The target is a RidA family protein from Eubacteriales.

Target sequence: MAIRRFESNGRYSKVVEHNGILYISGQVCKDPSGDIKAQTAQTLERIEEALLKYGSDKEHMLSATVYIKDMALFKEMNSVYDAWVVKDNEPARACVEAKLASPSILVEISCIAAVK

Starting antibody Fv, numbered sequentially along each chain (H: heavy, L: light; target residues carry no prefix): VH: DVQLQESGPSLVKPSQTLSLTCSVTGDSIAHKRWSWIRKFPGNRLEYMGYVLGNVFAFYNPSLKSRISITRDTSKNQYYLDLNSVTTEDTATYYCANLRLSYWGQGTLVTVSA VL: DIVLTQSPATLSVTPGNSVSLSCRASQSVDEDLHWYQQKSHESPRLLIKFASQRASGIPSRFSGSGSGTDFTLSINSVETEDFGMYFCQQSESVNKTFGGGTKLEIK

Predicted structure:
């Protein structure tokens, strides 16, 4: 019923919860010096930490939107994503090319999940 | 009840490769990240890195290119290789999950001529 | 390269009394700080995750607090099985780091 907002910074909340659904803001890596595999691994770790902190997990993801700087990176990004996602509990997914907030950021992922 | 068990040699000569195995029971190693940590004499803990599948690994920069962490899902095992060891690599080595909530018992590896 | 400084290095306490252990980070780690206990000849045991959440099976006499750079582990009414080493660990960085530890010993 009530909307709950977590880790707000004046521009956005990192996580919003409403009616048992988590909306996780787009996550990027903290260290953008790495290649697409390193950035994807870190981004997924940050998504998973947010899920666990607010009562969910990657088996309860409903939707993932992947923003990738260049589709040439698609295969390598997926190699990390596929190793991470739980078979038979994959979220609905879109992967689209986008110009991200910084040229060194190669991937950004936002996620919607059900609270357990 | 996830259990992790380290195995490998307890004595390694300088300049050789230290190779350890972590056997995991009670959970599949697939889709999860698995870590190595070491504890030096004097109680200093150092995170060494993790592996995700055989497609990605993070390594502590202090270990640079000396470290390799790999896995074999069919055996439900993952591995540590640390090249070119010196006496300063003498430590108790632990395997653990990414979030460090499940730890092996630890294995002391001494590097000595 | 986030440095965690634990104090005191050693804390002597009579069972039944309460203690507080400090961990200070060189930069903000938000709430991504965790506490571990390690007894002699045992592996580390997770006590507190995300600064204040008790891990499964941890007695309520253990509690954690703090955010940013200053963190505290509190043990109310110390029991004899509580003596050993205590470490803090941060996960804000991919390269996880540990504090130097506090030894809790019988007075």
């Amino acid at each position: 019923m009530a909307i709950r907002r977590f880790e707000s910074n004046g521009r956005y909340s990192k996580v919003v919860e409403h009616n048992g659904i988590l909306y996780i803001s787009g996550q990027v890596c903290k260290d953008p010096s790495g290649d697409i595999k390193a950035q994807t691994a870190q981004t997924l770790e940050r998504i998973e930490e947010a899920l666990l902190k607010y009562g969910s997990d990657k088996e309860h993801m409903l939707s993932a939107t992947v923003y990738i700087k260049d589709m040439a990176l698609f295969k390598e990004m997926n190699s990390v994503y596929d190793a991470w996602v739980v078979k038979d509990n994959e979220p609905a997914r879109a992967c689209v090319e986008a110009k991200l907030a910084s040229p060194s950021i190669l991937v950004e992922i936002s996620c919607i999940a059900a609270v357990k | 009840d996830v259990q992790l068990q380290e195995s490998g040699p307890s004595l390694v000569k300088p300049s050789q490769t230290l190779s350890l195995t972590c056997s995991v029971t009670g959970d599949s190693i697939a889709h999860k990240r698995w870590s190595w940590i070491r504890k030096f004499p004097g109680n200093r803990l150092e995170y060494m890195g993790y592996v995700l599948g055989n497609v990605f690994a993070f390594y502590n920069p202090s270990l640079k290119s000396r470290i390799s962490i790999t896995r074999d899902t069919s055996k439900n095992q993952y591995y540590l290789d640390l090249n070119s060891v010196t006496t300063e690599d003498t430590a108790t080595y632990y395997c653990a999950n990414l979030r460090l909530s499940y730890w092996g018992q630890g294995t002391l590896v001494t590097v000595s001529a | 390269d986030i440095v965690l400084t634990q104090s005191p290095a050693t804390l002597s306490v009579t069972p039944g009394n309460s203690v507080s252990l400090s961990c200070r980070a060189s930069q903000s780690v938000d709430e991504d700080l965790h506490w571990y206990q390690q007894k002699s000849h045992e592996s580390p045991r997770l006590l507190i995750k995300f600064a204040s959440q008790r891990a499964s099976g941890i007695p309520s006499r253990f509690s954690g607090s703090g955010s940013g750079t200053d963190f505290t582990l509190s043990i109310n009414s110390v029991e004899t099985e509580d003596f050993g080493m205590y470490f803090c660990q941060q996960s804000e960085s991919v390269n996880k780091t540990f504090g130097g530890g506090t030894k809790l010993e019988i007075k």

All structures and effects on binding described here are computed predictions rather than measurements.

## Round 1

H:p.Arg33Phe and H:p.Leu98Phe alter CDR-H1 and CDR-H3. H:Arg33 forms a salt bridge with the helical Glu45 and a hydrogen bond to the Ala41 backbone, while H:Leu98 rests against Glu45. Predicted affinity increases greatly, and this design becomes the parent for further changes.

Both rings lie against Glu45, with H:Phe33 also reaching Trp84 and H:Phe98 reaching Glu48 and Leu52. H:Tyr50 gains a hydrogen bond to Glu45, while H:Arg99 loses its salt bridge to Glu48. Broader packing probably outweighs the lost charge pairs, although neither change can be credited alone.

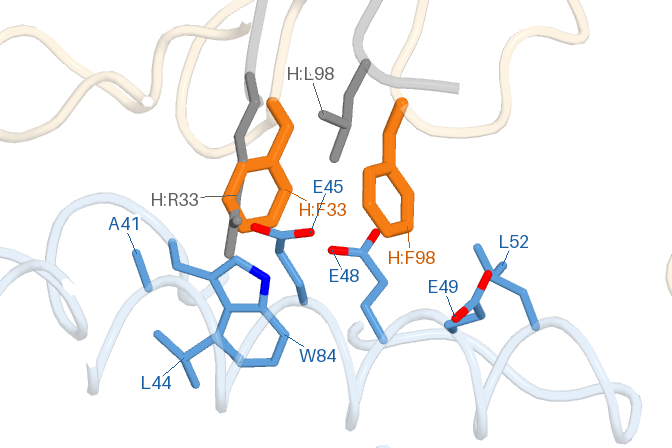
H:p.Arg33Phe and H:p.Leu98Phe near Glu45, Leu52 and Trp84, with old side chains gray, new ones orange and target residues blue. Throughout, dashed lines are the polar contacts of just the one model drawn; the text goes by what most predictions agree on, which may be fewer bonds.

## Round 2

H:p.His31Asn accompanies H:p.Phe56Tyr in CDR-H2. H:His31 hydrogen-bonds to the backbone of Asp82, Ala83 and Val85, and H:Phe56 covers Lys37, Ala38 and Ala41. The pair has higher predicted affinity and is carried forward.

H:Tyr56 covers the same patch. H:Asn31 retains a main-chain bond to Lys58 and packing on Val85 but gives up the histidine's other bonds, so the contacts do not explain the gain.

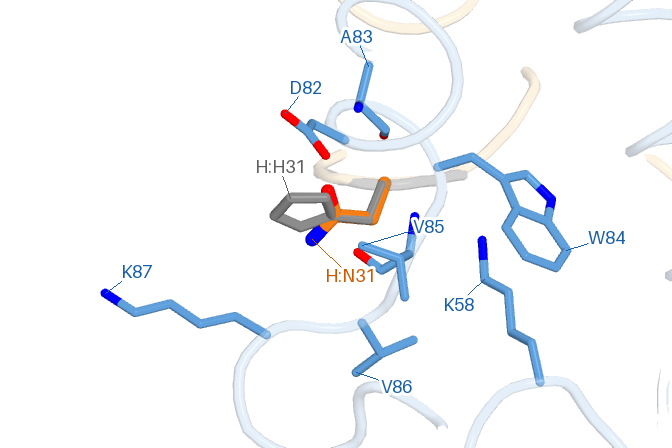
H:p.His31Asn beside Lys58 and the stretch from Asp82 to Lys87.

## Round 3

In CDR-L1, L:p.Asp32Asn replaces a carboxylate that lies close to Glu49. Predicted affinity increases, and the change is kept. L:Asn32 makes no lasting contact with the target, so the benefit likely comes from removing repulsion between like charges.

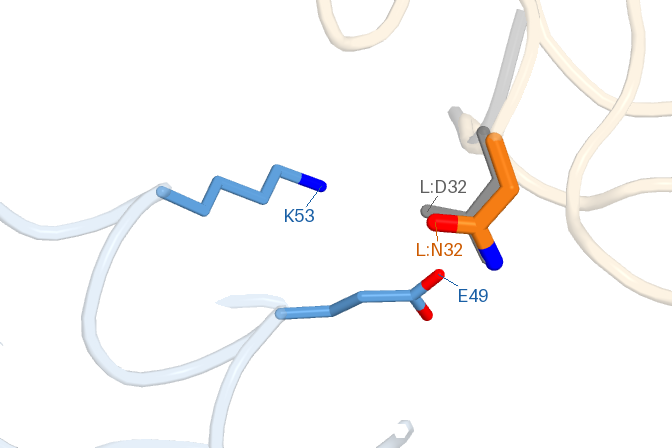
L:p.Asp32Asn near Glu49 and Lys53.

## Round 4

H:p.Tyr56Arg removes the ring over Lys37, Ala38 and Ala41, and H:p.Arg99Tyr replaces a side chain resting on Leu52. Predicted affinity is lower, and the parent stands.

H:Tyr99 meets Glu49 and Leu52, but H:Arg56 only grazes Ala38, and H:Tyr50 loses its bond to Glu45. Uncovering the alanine patch is a plausible cost, though the changes are not separated.

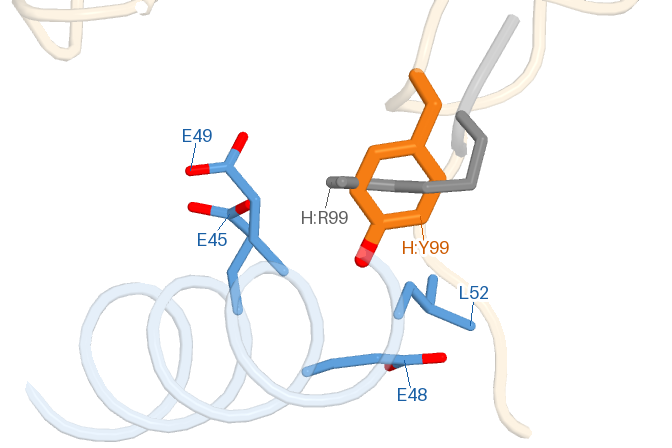
H:p.Arg99Tyr with Glu45, Glu48, Glu49 and Leu52.

## Round 5

H:p.Phe33His and H:p.Phe98Tyr modify the rings flanking Glu45, the first of which also touches Trp84. Both changes are dropped, as predicted affinity decreases.

H:Tyr98 adds a hydrogen bond to Glu45, whereas H:His33 merely brushes Glu45, Glu48 and Trp84. The smaller, more polar imidazole may lose more in packing than the new bond returns.

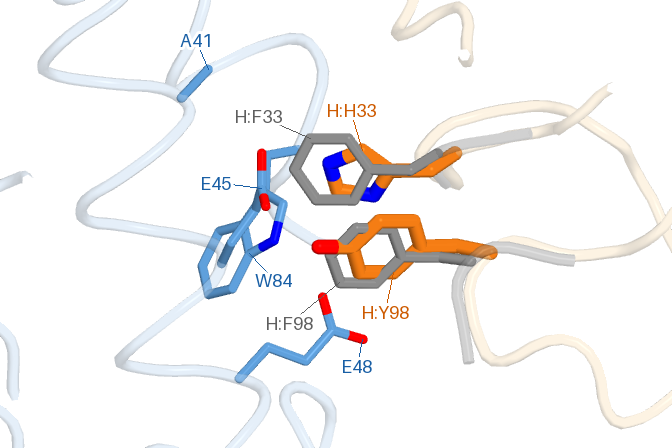
H:p.Phe33His and H:p.Phe98Tyr around Ala41, Glu45, Glu48 and Trp84.

## Round 6

H:p.Val55Trp enlarges a CDR-H2 residue that sits against the helical Val80. The variant has lower predicted affinity and is set aside. The indole contacts Ser79 instead, suggesting that it is too bulky for the place valine occupies.

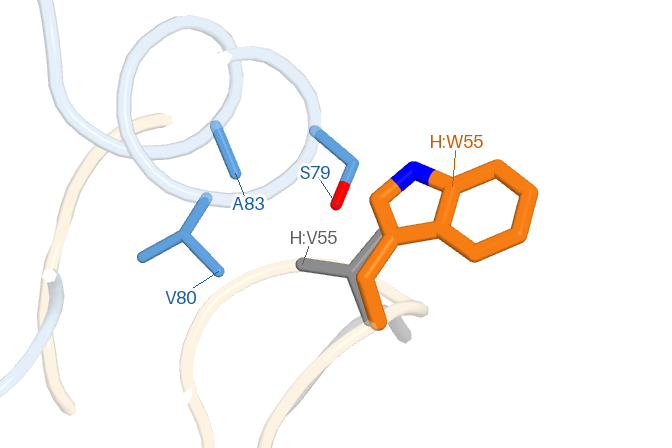
H:p.Val55Trp beside Ser79, Val80 and Ala83.

## Round 7

H:p.Tyr50Val is paired with L:p.Glu92Ile in CDR-L3. In the parent, H:Tyr50 packs against and hydrogen-bonds to Glu45, while L:Glu92 forms a salt bridge with Arg46. Predicted affinity decreases sharply, and the pair is rejected.

H:Val50 has no steady hold on the target, L:Ile92 scarcely reaches Lys30, and the salt bridge between L:Glu31 and Lys53 also disappears. Losing polar anchors on both chains probably accounts for the size of the drop.

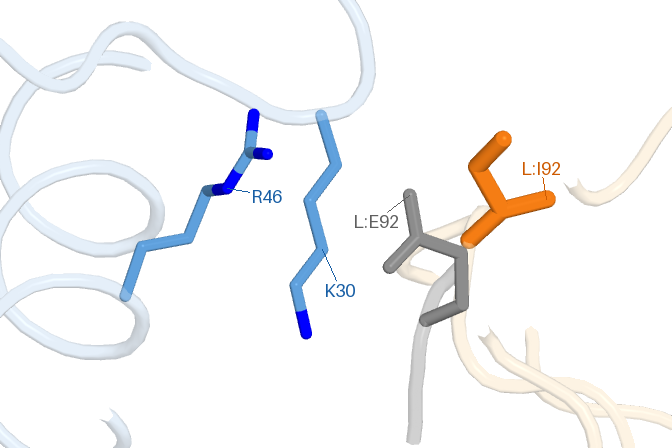
L:p.Glu92Ile near Lys30 and Arg46.

## Round 8

H:p.Arg99Met changes a CDR-H3 residue whose only steady contact is now with Leu52. Predicted affinity is higher, making this the new parent. Methionine keeps that contact, and a flexible nonpolar chain presumably suits leucine better than an arginine whose charge has no stable partner.

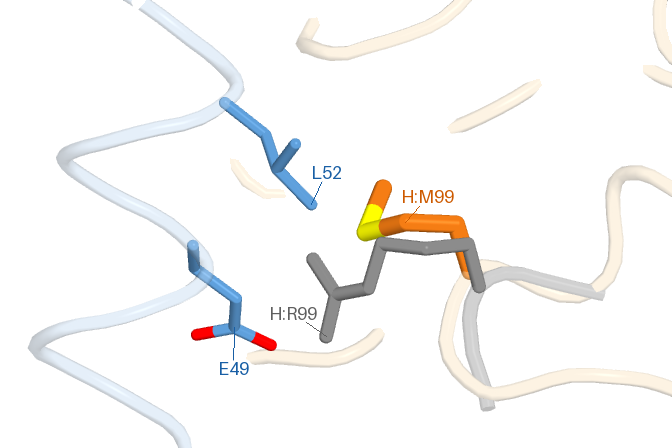
H:p.Arg99Met beside Glu49 and Leu52.

## Round 9

L:p.Phe50Tyr adds a hydroxyl to the CDR-L2 ring lying against Glu49 and Lys53. With it, predicted affinity decreases, so phenylalanine stays. L:Tyr50 touches only Lys53, and L:Glu31 no longer packs against that lysine. The hydroxyl finds no partner and may displace the ring.

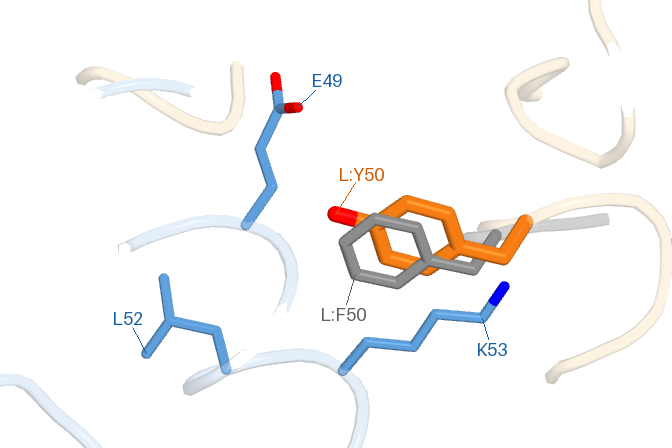
L:p.Phe50Tyr with Glu49, Leu52 and Lys53.

## Round 10

H:p.Tyr50His and H:p.Leu52Phe both fall in CDR-H2, where the tyrosine engages Glu45 and the leucine lies on Ala83 and Trp84. The result is lower predicted affinity, and neither is retained.

H:His50 keeps the hydrogen bond but not the packing, while H:Phe52 extends to Val80. The salt bridge from L:Lys96 to Glu45 is lost, as is contact between H:Phe98 and Leu52. A hydrogen bond alone may be insufficient at H:50, or the larger H:Phe52 may unsettle its neighbours.

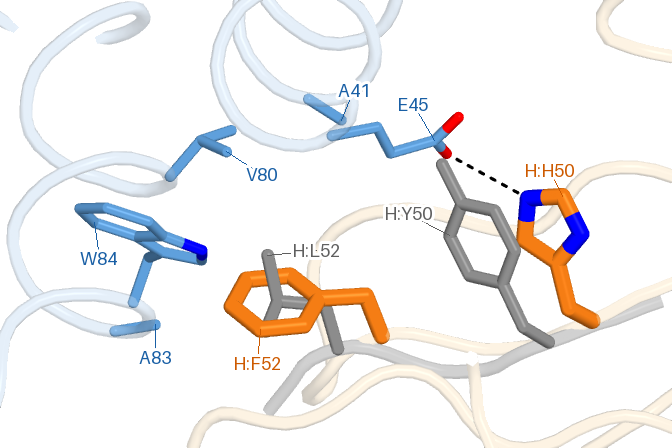
H:p.Tyr50His and H:p.Leu52Phe with Glu45, Val80, Ala83 and Trp84.

## Round 11

H:p.Tyr50Phe removes the hydroxyl bonded to Glu45, and H:p.Tyr56Gln replaces the ring covering Lys37, Ala38 and Ala41. Predicted affinity is much lower, leaving the parent in place.

H:Phe50 still lies against Glu45 but cannot hydrogen-bond to it, and H:Gln56 makes only glancing contact with Ala38. Contacts also shift elsewhere on both chains, which suggests that the two losses together disturb how the antibody sits.

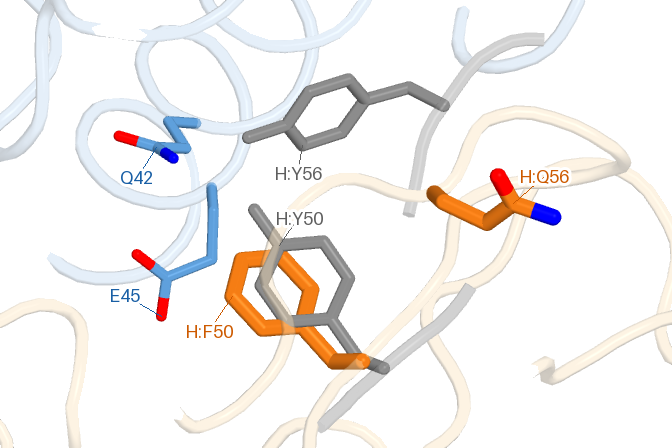
H:p.Tyr56Gln and H:p.Tyr50Phe near Gln42 and Glu45, with the old binder superimposed on the new pose.

## Round 12

H:p.Phe33Lys puts a positive charge in place of the ring between Glu45 and Trp84. Predicted affinity decreases, and the change is discarded.

H:Lys33 bonds to the Ala41 backbone without forming a salt bridge to Glu45. The ring's packing is gone, and H:Tyr50 loses its hold on Glu45. Despite the nearby acid, this site appears to prefer an aromatic surface to a cation.

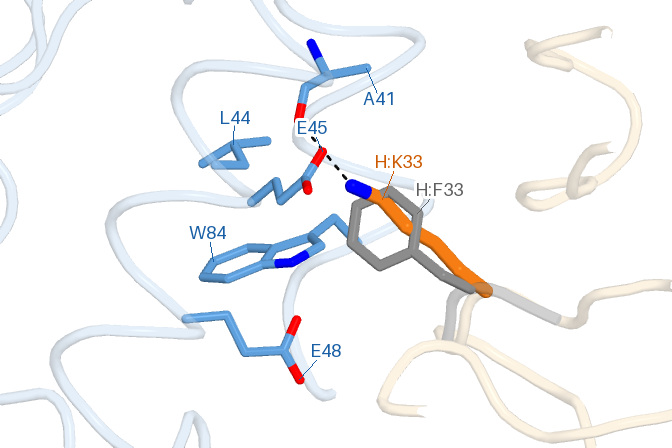
H:p.Phe33Lys among Ala41, Glu45 and Trp84.

## Round 13

H:p.Phe33Tyr hydroxylates the same ring, which contacts Glu45 and Trp84. Predicted affinity is essentially unchanged, and the parent keeps phenylalanine.

H:Tyr33 preserves the packing and adds hydrogen bonds to the backbone of Ala41 and Glu45. These may only repay the cost of stripping water from the hydroxyl, leaving the ring as the main contributor.

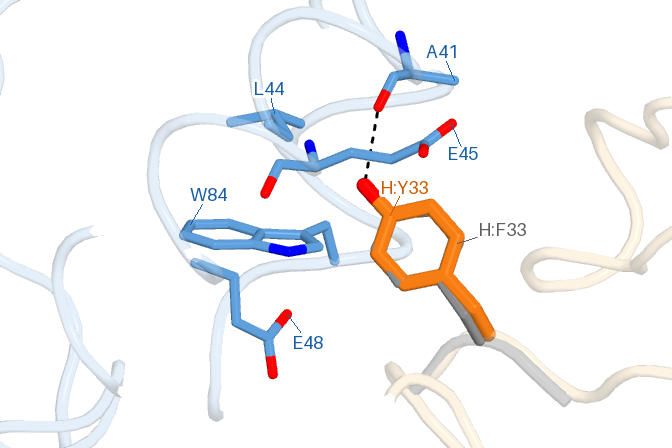
H:p.Phe33Tyr among Ala41, Glu45 and Trp84.

## Round 14

L:p.Phe50Glu replaces the ring against Glu49 and Lys53, while L:p.Ser91His alters a CDR-L3 residue whose main chain bonds to Lys30. Predicted affinity stays about level, and the pair is not adopted.

L:Glu50 touches only Lys53. L:His91 keeps the main-chain bond and both packs against and hydrogen-bonds to Glu49, possibly compensating for the missing ring.

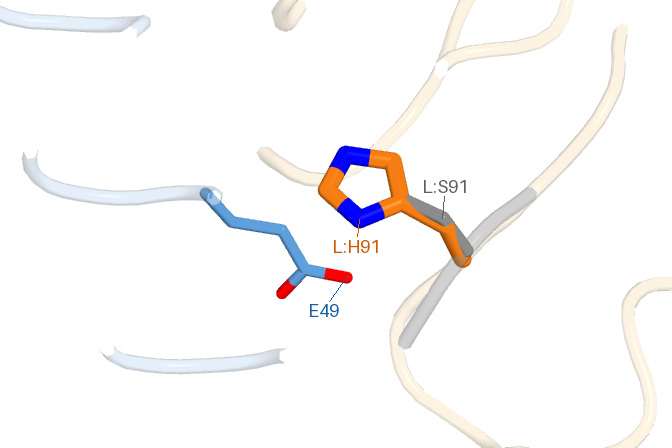
L:p.Ser91His beside Glu49.

## Round 15

H:p.Tyr50Met and H:p.Leu52Pro replace the tyrosine bonded to Glu45 and the leucine over Ala83 and Trp84. A large decrease in predicted affinity follows, and the parent is retained.

H:Met50 hardly reaches Glu45, and H:Pro52 only skims Ala83. Both sites thus lose their grip, and proline may also distort CDR-H2.

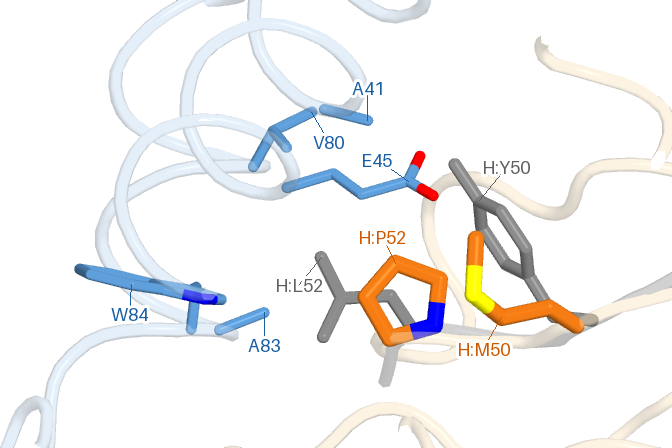
H:p.Tyr50Met and H:p.Leu52Pro with Glu45, Ala83 and Trp84.

## Round 16

H:p.Tyr56Phe restores the starting residue over Lys37, Ala38 and Ala41. There is no clear change in predicted affinity, so tyrosine remains.

Phenylalanine covers the same residues, implying that the hydroxyl is dispensable. This points to H:Asn31 as the likelier source of the gain in round 2, although the parent has since changed.

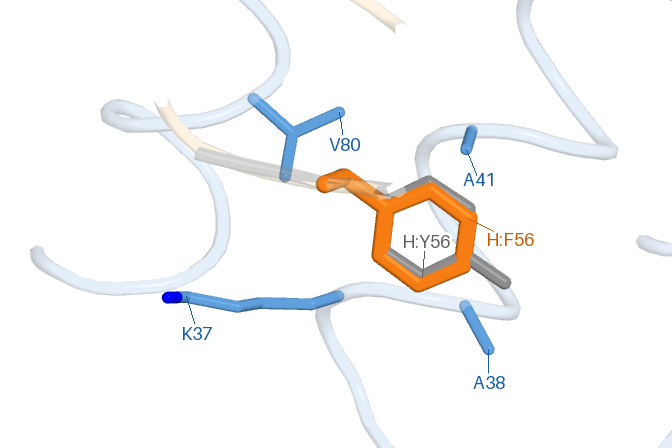
H:p.Tyr56Phe against Lys37, Ala38 and Ala41.

## Round 17

L:p.Ser91Asp introduces an acid at the residue whose main chain bonds to Lys30. Predicted affinity is much the same, and serine is kept.

The bond survives, as expected for one that needs no side chain. L:Asp91 lies near Glu49 without evident penalty, so repulsion from that glutamate seems to depend on position.

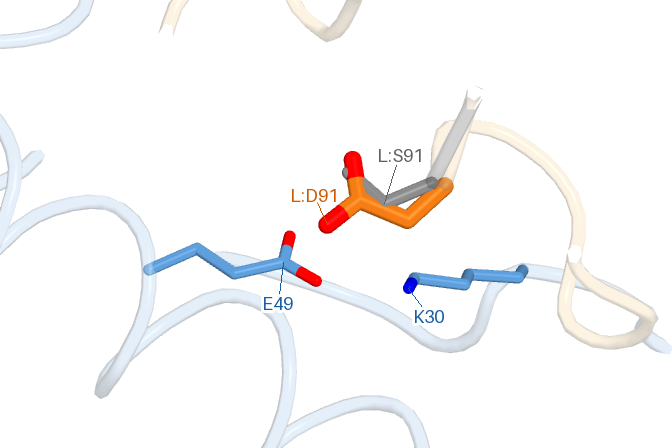
L:p.Ser91Asp near Lys30 and Glu49.

## The resulting design

The best design is the parent established in round 8. It carries H:p.His31Asn, H:p.Arg33Phe, H:p.Phe56Tyr, H:p.Leu98Phe, H:p.Arg99Met and L:p.Asp32Asn. Its interface is modelled with confidence, and its predicted affinity is far higher than that of the starting antibody.

Final sequence: VH: DVQLQESGPSLVKPSQTLSLTCSVTGDSIANKFWSWIRKFPGNRLEYMGYVLGNVYAFYNPSLKSRISITRDTSKNQYYLDLNSVTTEDTATYYCANFMLSYWGQGTLVTVSA VL: DIVLTQSPATLSVTPGNSVSLSCRASQSVDENLHWYQQKSHESPRLLIKFASQRASGIPSRFSGSGSGTDFTLSINSVETEDFGMYFCQQSESVNKTFGGGTKLEIK

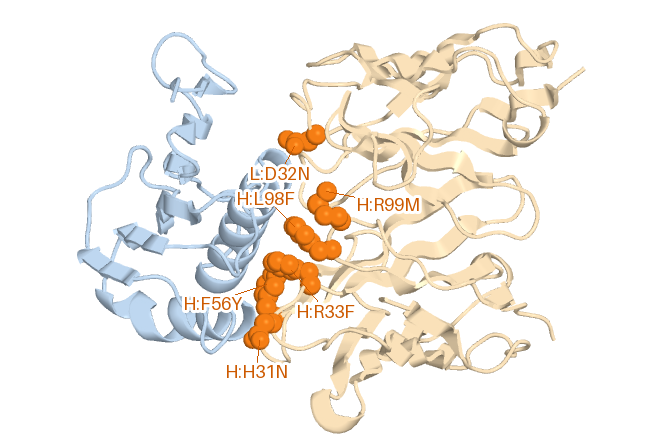
The final complex, with the target pale blue, the binder pale orange and side chains that differ from the start shown as orange spheres.

The predictions favor a binder that lays aromatic rings along the helix from Lys37 to Lys53, centred on Glu45. That glutamate is enclosed by phenylalanine or tyrosine at H:33, phenylalanine at H:98 and tyrosine at H:50, and is paired with L:Lys96. H:Tyr50 supplies both packing and a hydrogen bond, and every replacement lowers predicted affinity, though always alongside another change.

Around this core, the models favor phenylalanine or tyrosine at H:56 over Ala38 and Ala41, methionine at H:99 against Leu52, and modest aliphatic side chains at H:52 and H:55 against Val80, Ala83 and Trp84. Asparagine suits H:31, beside Val85, and L:32, near Glu49. L:Glu31 and L:Glu92 provide salt bridges to Lys53 and Arg46, while L:91 tolerates varied side chains.

The predictions argue against lysine at H:33, tryptophan at H:55, tyrosine at L:50 and aspartate at L:32. Less directly, they discourage flexible polar residues at H:56 and proline at H:52. On this acidic helix, extra positive charges or hydrogen bonds are not favored when they come at the expense of close packing.